The binder covers a largely helical patch on a DUF86 domain-containing protein from Cyanobacteriota. Two helical stretches present hydrophobic side chains among charged and polar ones, and the second runs into a loop near the end of the chain.

The target sequence: MSRDSASLIDIVRDGELILQFAQGVSREQLESDVMRQSAILYQITIMGEATKRLSREFRSQHTEVPWDDIAGMRDMIAHQYDRLDMNIVWQVIQRNIPDLLIMIVPLLPVQDD

The starting binder, a nanobody: DVQLVESGGGLVQAGGSLRLSCAASGFTFSILAMYWGRQAPGKGREWVSGILLSGGTTYYASSVKGRFTISRDNAKNTLYLQMNNLKPEDTALYYCATQLSLLATGGRPYFYWGQGTQVTVSS

Folding the sequences together gives this model.
Amino acid sequence: MSRDSASLIDIVRDGELILQFAQGVSREQLESDVMRQSAILYQITIMGEATKRLSREFRSQHTEVPWDDIAGMRDMIAHQYDRLDMNIVWQVIQRNIPDLLIMIVPLLPVQDD
Amino acid sequence: DVQLVESGGGLVQAGGSLRLSCAASGFTFSILAMYWGRQAPGKGREWVSGILLSGGTTYYASSVKGRFTISRDNAKNTLYLQMNNLKPEDTALYYCATQLSLLATGGRPYFYWGQGTQVTVSS
């Protein structure tokens, strides 16, 4: 398995975990659930690390994907005193992660028969 | 047993329309993203469109965006592809597919797909 393929698999797994952690949770419930917030932020962080491992060649072949935004997503969420911006966290869960997954899953290696 | 059965293909003149259906069974349809792919003669497989669980998030390849519309009916376990303004280069075997969650496969990508339905667009 190539390094790019392994990184793509990591990105998809991380995104699936984010959606799983947020499943059935209202925004109000998320805002009061520090443990869930921390779990989601961790997954966003390692998703960004996996994105950074993708080769320049691979990223240049798939410019429809906002690779830099994915890699920097953790930084956009956190600000002074390491507090999460819950408006951005909610948007990431409801829009950005689903949009990312639907674009990246087709890039996963297809199994031999 | 996972089964994906496509229908609705056929011969159509350029500019025409077709609606493909994919009947799914053997898994919980409502929890998986669904995709349409195609394979033209002598070419590799190409992903055409995808749709998430709720139907709110969709993906389209640039070659079909604006002409094709993906949808799903979770109550009927059915995926659809409305193809409008068809072109000869859309000629291909069209198949629906799903990818098992990497959480369920321990990180190994695994796709199920059907046998496909032929779409032929004459000029």
């Amino acid at each position: 398995m190539s390094r790019d393929s392994a990184s793509l698999i990591d990105i998809v797994r991380d995104g699936e975990l984010i959606l799983q952690f947020a499943q059935g949770v209202s925004r109000e419930q998320l805002e009061s659930d520090v443990m869930r917030q921390s779990a989601i932020l961790y997954q966003i962080t390692i998703m960004g690390e996996a994105t950074k491992r993708l080769s320049r060649e691979f990223r240049s072949q798939h410019t429809e994907v906002p690779w830099d935004d994915i890699a920097g997503m953790r930084d956009m969420i956190a600000h002074q005193y390491d507090r999460l911006d819950m408006n951005i966290v909610w948007q990431v869960i409801q829009r950005n992660i689903p949009d990312l997954l639907i674009m990246i899953v087709p890039l996963l290696p297809v199994q031999d028969d | 047993d996972v089964q994906l059965v496509e229908s609705g293909g056929g011969l159509v003149q350029a500019g025409g329309s077709l609606r493909l259906s994919c009947a799914a069974s053997g898994f919980t349809f409502s929890i998986l993203a669904m995709y349409w792919g195609r394979q033209a003669p002598g070419k590799g497989r190409e992903w055409v469109s995808g749709i998430l669980l709720s139907g709110g998030t969709t993906y389209y390849a640039s070659s079909v965006k604006g002409r094709f519309t993906i949808s799903r009916d979770n109550a009927k376990n059915t995926l659809y592809l409305q193809m409008n303004n068809l072109k000869p280069e859309d000629t291909a075997l069209y198949y629906c597919a799903t990818q098992l969650s990497l959480l369920a496969t321990g990180g190994r990508p695994y796709f199920y797909w059907g046998q496909g339905t032929q779409v032929t667009v004459s000029s």

Every structure and every effect on binding described here comes from computation, not experiment. Residues are numbered sequentially along each chain rather than by an antibody scheme, and all substitutions are in the binder.

At the start, binder Y35, W47, L52, T57 and Y59 lie along the target helix that includes P98, I102 and P106. The binder's CDR3 loop reaches the other helix, where its S101 side chain and L102 backbone hydrogen-bond to target E16. Further along, binder P109 and F111 rest on the target's loop. This design is the first running best.

The first mutant combines Q99Y and S101K, and its predicted affinity goes down. In the starting design, binder Q99 lies against target V105 while S101 bonds to target E16. Lysine might seem a natural partner for glutamate, but it may be too long for a spot where serine already reaches. The mutant has no reliable placement on the target, so neither change can be singled out, and the starting design stays.

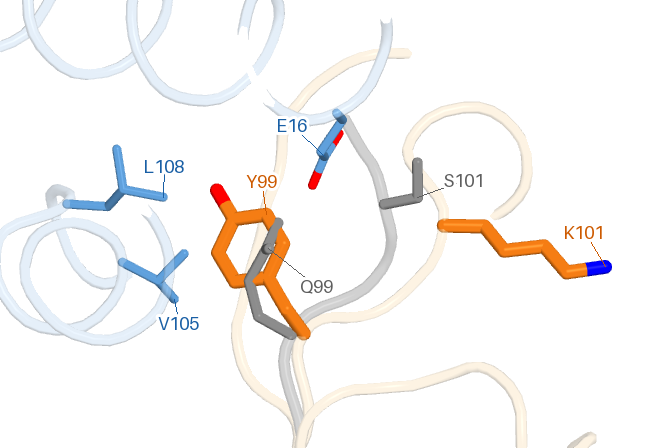
Q99Y and S101K laid onto the earlier pose near target E16, V105 and L108, with old side chains in gray, new ones in orange and target residues in blue. Each close-up shows one of several predicted models, with close polar atoms joined by dashes; the discussion ignores those that don't recur across predictions.

The mutant with Q99Y and F111R, modelled in complex with the target, appears to be a far stronger binder. Where glutamine touched only target V105, tyrosine spans V105, P106 and V110 and hydrogen-bonds to the P106 backbone. A ring tipped with a hydroxyl plausibly suits this mix of nonpolar side chains and exposed backbone. Binder R111 keeps only target V110 from the phenylalanine's contacts, giving up V105, L108 and a backbone hydrogen bond to Q111. Binder Y110 and W113 also lose touch with the target's loop.

The new contacts point to the tyrosine, but Q99Y was in the previous mutant too, so its partner substitution evidently matters. Both Q99Y and F111R are carried forward in the running best.

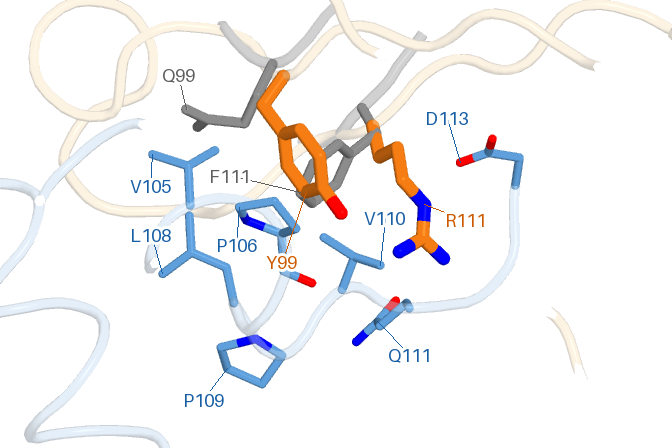
Q99Y and F111R beside target V105, P106, L108, V110 and Q111.

Applied to the running best, Y59K with Y99I is predicted to strongly disfavor binding. Binder Y59 in CDR2 covers target I102 and M103, a greasy surface for a charged lysine, and isoleucine at 99 has neither the reach nor the hydroxyl of tyrosine. Either could explain why no convincing complex forms in the model.

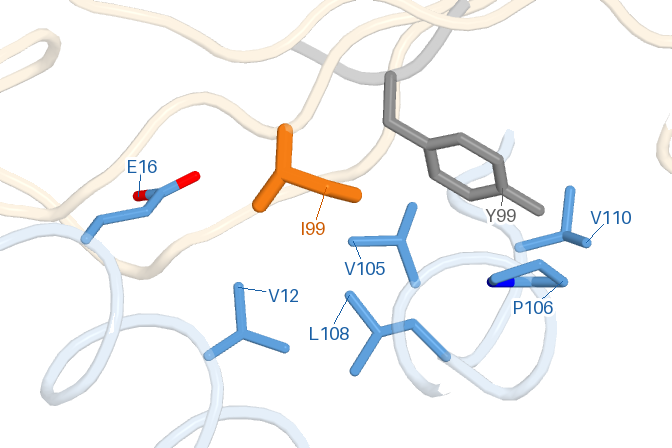
Y99I with target V105, P106, L108 and V110.

In the mutant with L103I and G107D, the computed interaction is greatly weakened. Binder L103 sits against target E16, L17 and Q20, with a backbone hydrogen bond to E16, while binder G107 only grazes target I9. The new contacts are uncertain, but isoleucine's branching near the backbone or the loss of glycine's flexibility could distort CDR3.

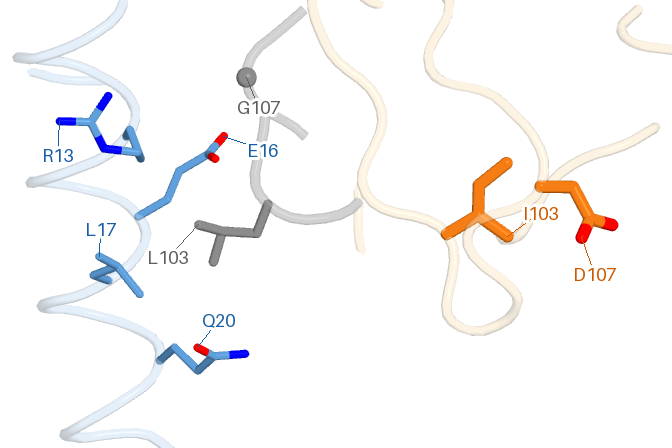
L103I and G107D laid onto the earlier pose, with target R13, E16, L17 and Q20.

With Y99L and L102F, predicted affinity falls sharply. Binder L102 nestles among target I9, V12, R13 and L108, where a phenyl ring may be too bulky. Leucine at 99 cannot make the tyrosine's side-chain hydrogen bond to target P106. The model settles on no clear arrangement that would separate these explanations.

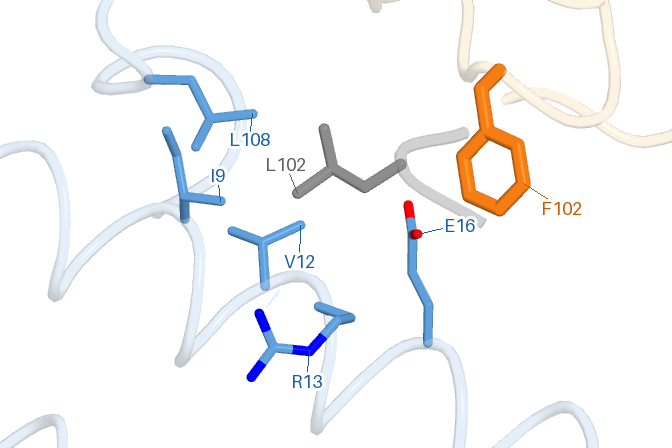
L102F laid onto the earlier pose among target I9, V12, R13, E16 and L108.

The mutant with Y35M and R111I looks much weaker when modelled with the target. Binder Y35 in CDR1 contacts target I102, V105 and P106, and binder R111 contacts target V110. Both replacements are hydrophobic, like those partners, so the old contacts do not explain the loss, and no dependable new ones emerge.

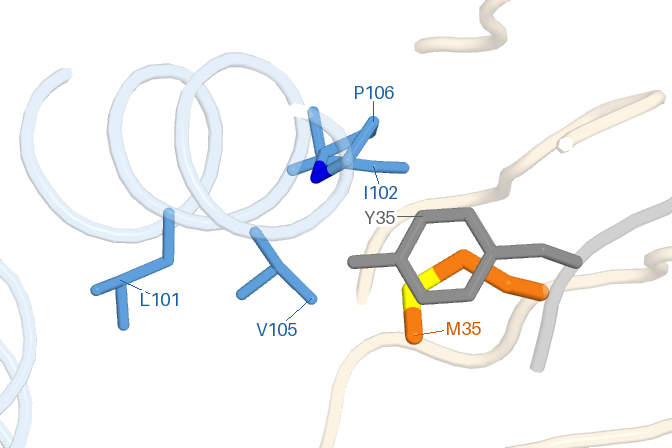
Y35M near target L101, I102, V105 and P106.

Adding L103I and R111Y to the running best is expected to work heavily against binding, and the binder's position becomes uncertain. Tyrosine restores a ring beside target V110, where the starting design had one. Isoleucine again reshapes the side chain facing target E16, L17 and Q20, which makes L103I a suspect, though it has not been tried alone.

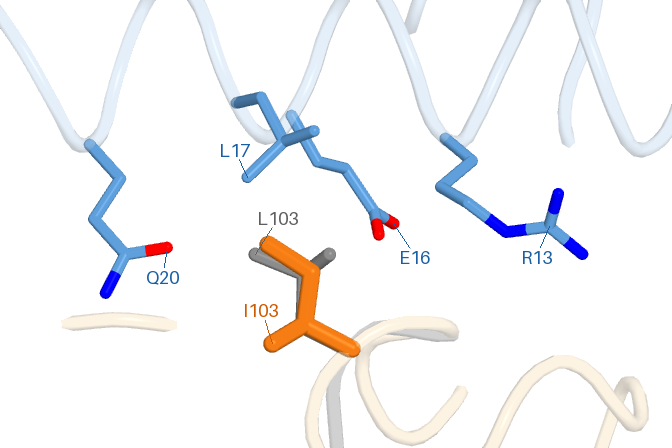
L103I beside target R13, E16, L17 and Q20.

In the mutant with Y35I and L102F, the modelled interaction is much weaker, with no well-defined fit. Isoleucine shortens the side chain over target I102, V105 and P106, while phenylalanine enlarges the one beside target I9 and V12. Crowding there could also strain binder L102's backbone bond to target E16.

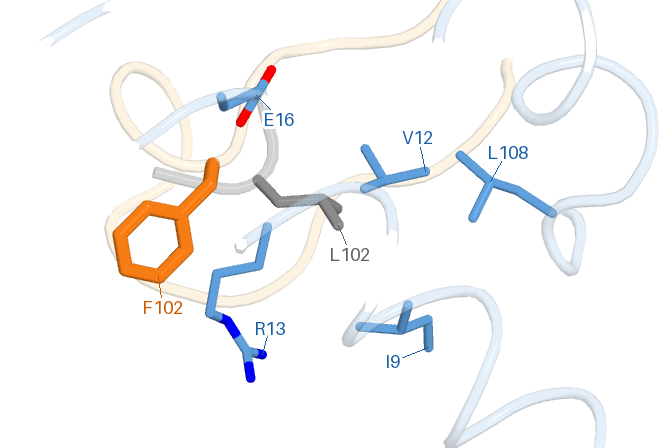
L102F, from the mutant that includes Y35I, with target I9, V12, R13 and E16.

For L102Y with G107L, predicted affinity drops steeply. Another aromatic ring replaces the leucine next to target V12 and R13, and a bulky side chain replaces the glycine near target I9. Both may ask for more room than CDR3 has, although the model is too uncertain to show a clash.

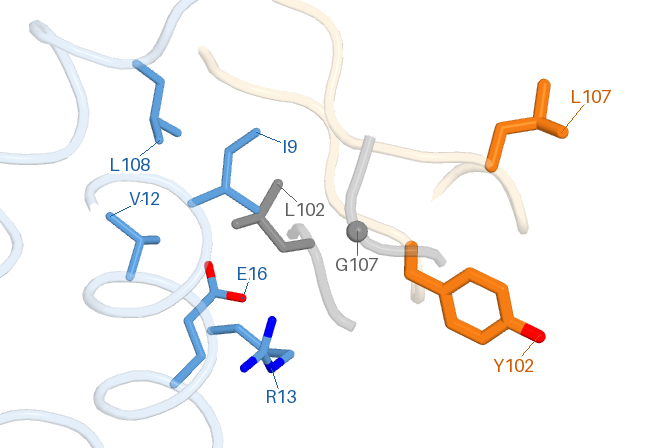
L102Y and G107L laid onto the earlier pose, with target I9, V12, R13 and L108.

The mutant with P109N and Y112H comes out of modelling as a far poorer binder, without a settled position. Binder P109 bridges target I9 and the target's loop residues L108, P109 and V110, whereas binder Y112 makes no lasting contact. Trading a rigid, nonpolar ring for polar asparagine seems the likelier cause.

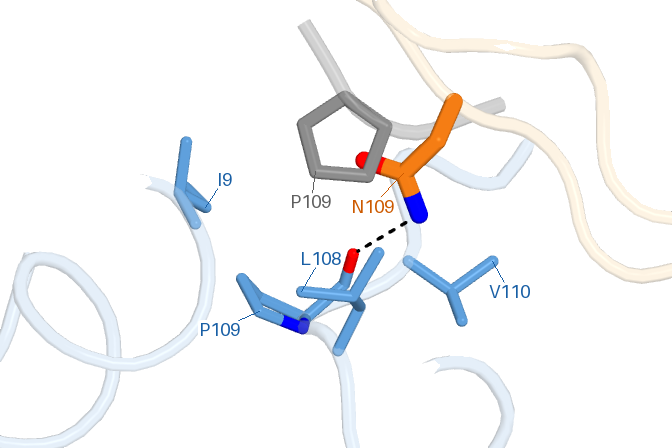
Binder P109N with target I9, L108, P109 and V110.

Applied together, T57V and L102F strongly disfavor binding in the prediction, leaving no trustworthy contacts to inspect. Binder T57 in CDR2 touches target P98, and valine is nearly the same shape as threonine. Suspicion falls again on the ring beside target I9, V12 and R13, since L102F has now fared badly with three different partners.

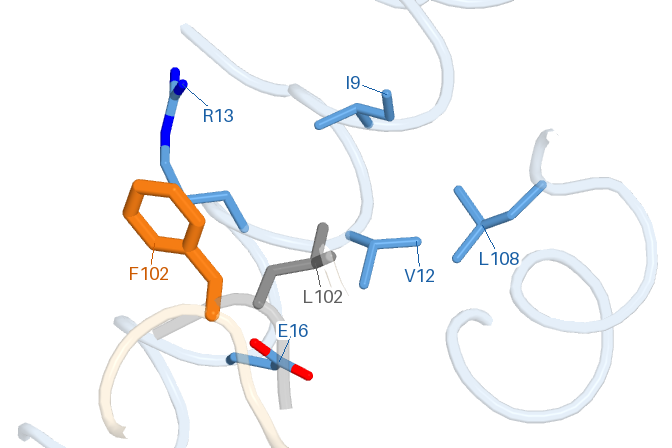
L102F, from the mutant that includes T57V, with target I9, V12, R13 and L108.

With G107E and Y110L, the computed interaction is severely weakened and the complex is poorly defined. In the running best, binder G107 only brushes target I9 and binder Y110 has no consistent partner on the target. Direct contacts offer little explanation, though the shape of CDR3 may be affected.

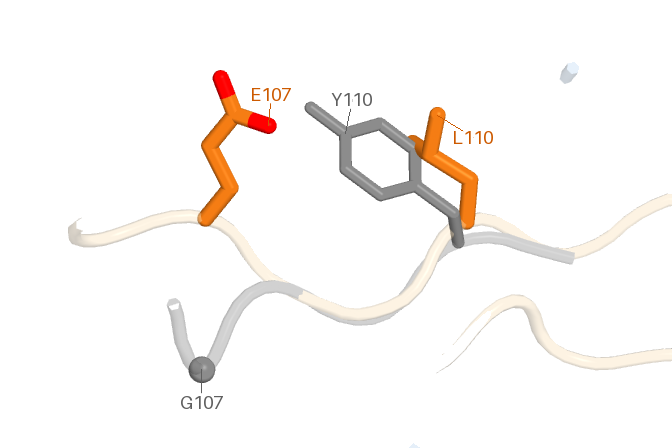
G107E and Y110L laid onto the earlier pose, with no target residue close enough to draw.

For S101R with P109I, predicted affinity goes down a long way, and the binder finds no definite seat. The pair removes both the serine that bonds to target E16 and the proline against target I9 and L108. As with lysine earlier, offering E16 a long, positive side chain brings no evident benefit.

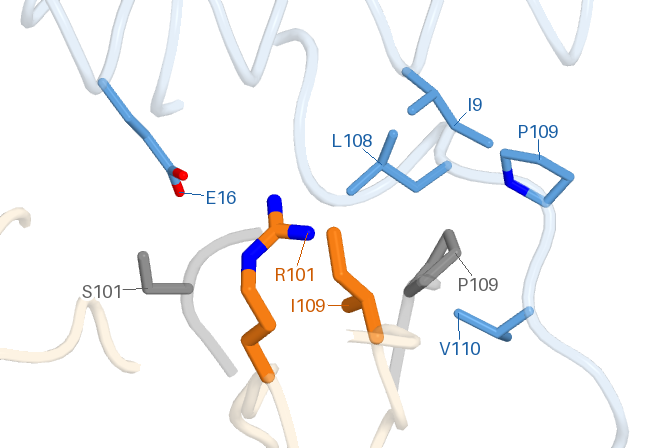
S101R and P109I laid onto the earlier pose, with target I9, E16, L108, P109 and V110.

The mutant with Y59M and R108N is seemingly a much weaker binder, and its modelled position is unreliable. Binder R108 only skims target Q111, while binder Y59 lies on target I102 and M103. Methionine keeps position 59 nonpolar, so if the loss arises there, the ring's shape may matter as well as its greasiness.

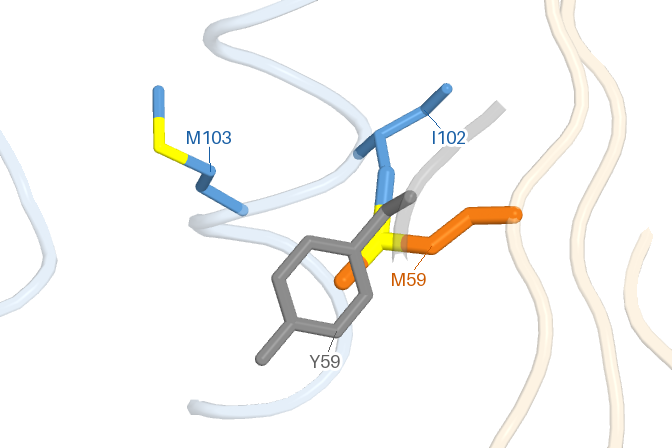
Y59M beside target I102 and M103.

Introducing G50Y and Y112R is predicted to hurt binding badly. Binder G50 in CDR2 just reaches target I102, so a tyrosine may wedge the surfaces apart. Binder Y112 has no regular contact to lose, and no credible complex is available to check either effect. The running best still carries only Q99Y and F111R.

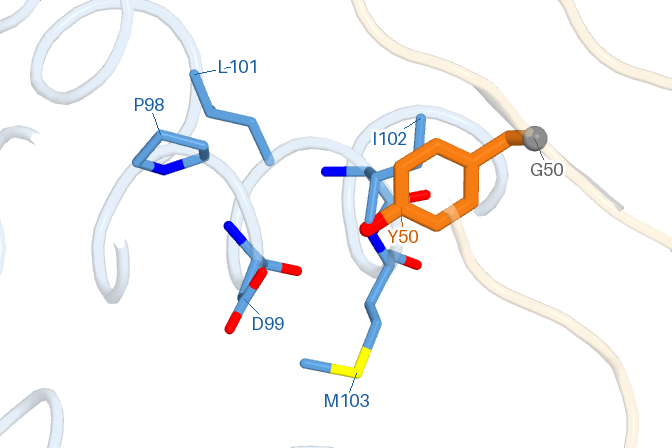
G50Y laid onto the earlier pose near target P98, D99, L101, I102 and M103.

In the mutant with Y35L and T57N, the predicted interaction is greatly strengthened. Binder N57 keeps threonine's contact with target P98 and adds a hydrogen bond to target D99, a good match between an amide and a carboxylate. Binder L35 retains target P106 but lets go of I102 and V105. Meanwhile binder L32 gains contacts with target E16 and V105, binder L52 loses target I102, and binder Y59 loses target M103.

The binder seems to settle a little differently. A smaller residue at 35 is not a sufficient explanation, since mutants with methionine or isoleucine there did poorly, albeit with other partners. The credit belongs to the pair, and both are kept.

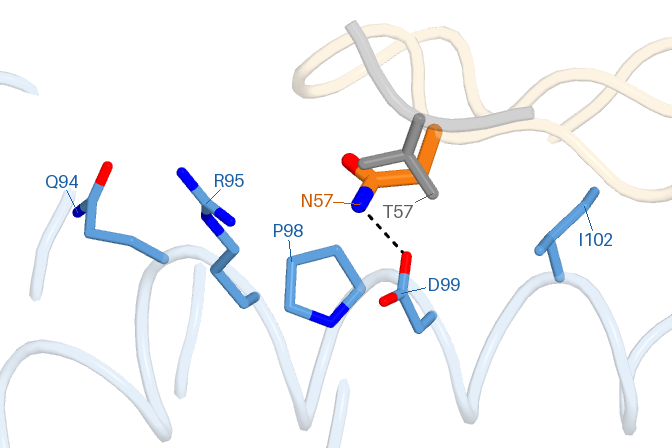
T57N with target Q94, R95, P98, D99 and I102.

This is the best design overall. It carries Y35L, T57N, Q99Y and F111R, has a confidently modelled interface, and is predicted to bind far better than the starting nanobody.

Its sequence: DVQLVESGGGLVQAGGSLRLSCAASGFTFSILAMLWGRQAPGKGREWVSGILLSGGNTYYASSVKGRFTISRDNAKNTLYLQMNNLKPEDTALYYCATYLSLLATGGRPYRYWGQGTQVTVSS

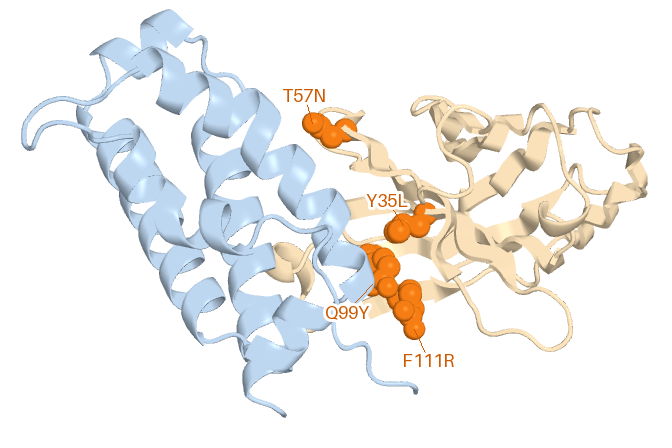
The whole final complex, with the target in pale blue, the binder in pale orange and the side chains that differ from the start as orange spheres.

Against this target, the predictions favor closely fitted nonpolar side chains, with neutral hydrogen-bond donors facing the acidic residues. On the helix bearing target E16, that means a small serine at binder position 101 and leucines at 102 and 103, supported by L32. On the other helix, the favored combination puts binder N57 by target D99, binder Y59 on target I102, and binder L35 and W47 on target P106. Toward the target's loop, it has a tyrosine at 99 spread over target V105, P106, L108 and V110, a proline at 109 between target I9 and L108, and an arginine at 111 against target V110.

The predictions discourage aromatic rings at binder position 102, isoleucine at 103, long positive side chains at 101 and aliphatic ones at 99. They also argue against replacing binder Y59, P109 or Y112, or adding side chains at G50 and G107. Because every substitution came in a pair, these are inferences, and the best supported is to keep leucine rather than a ring at 102.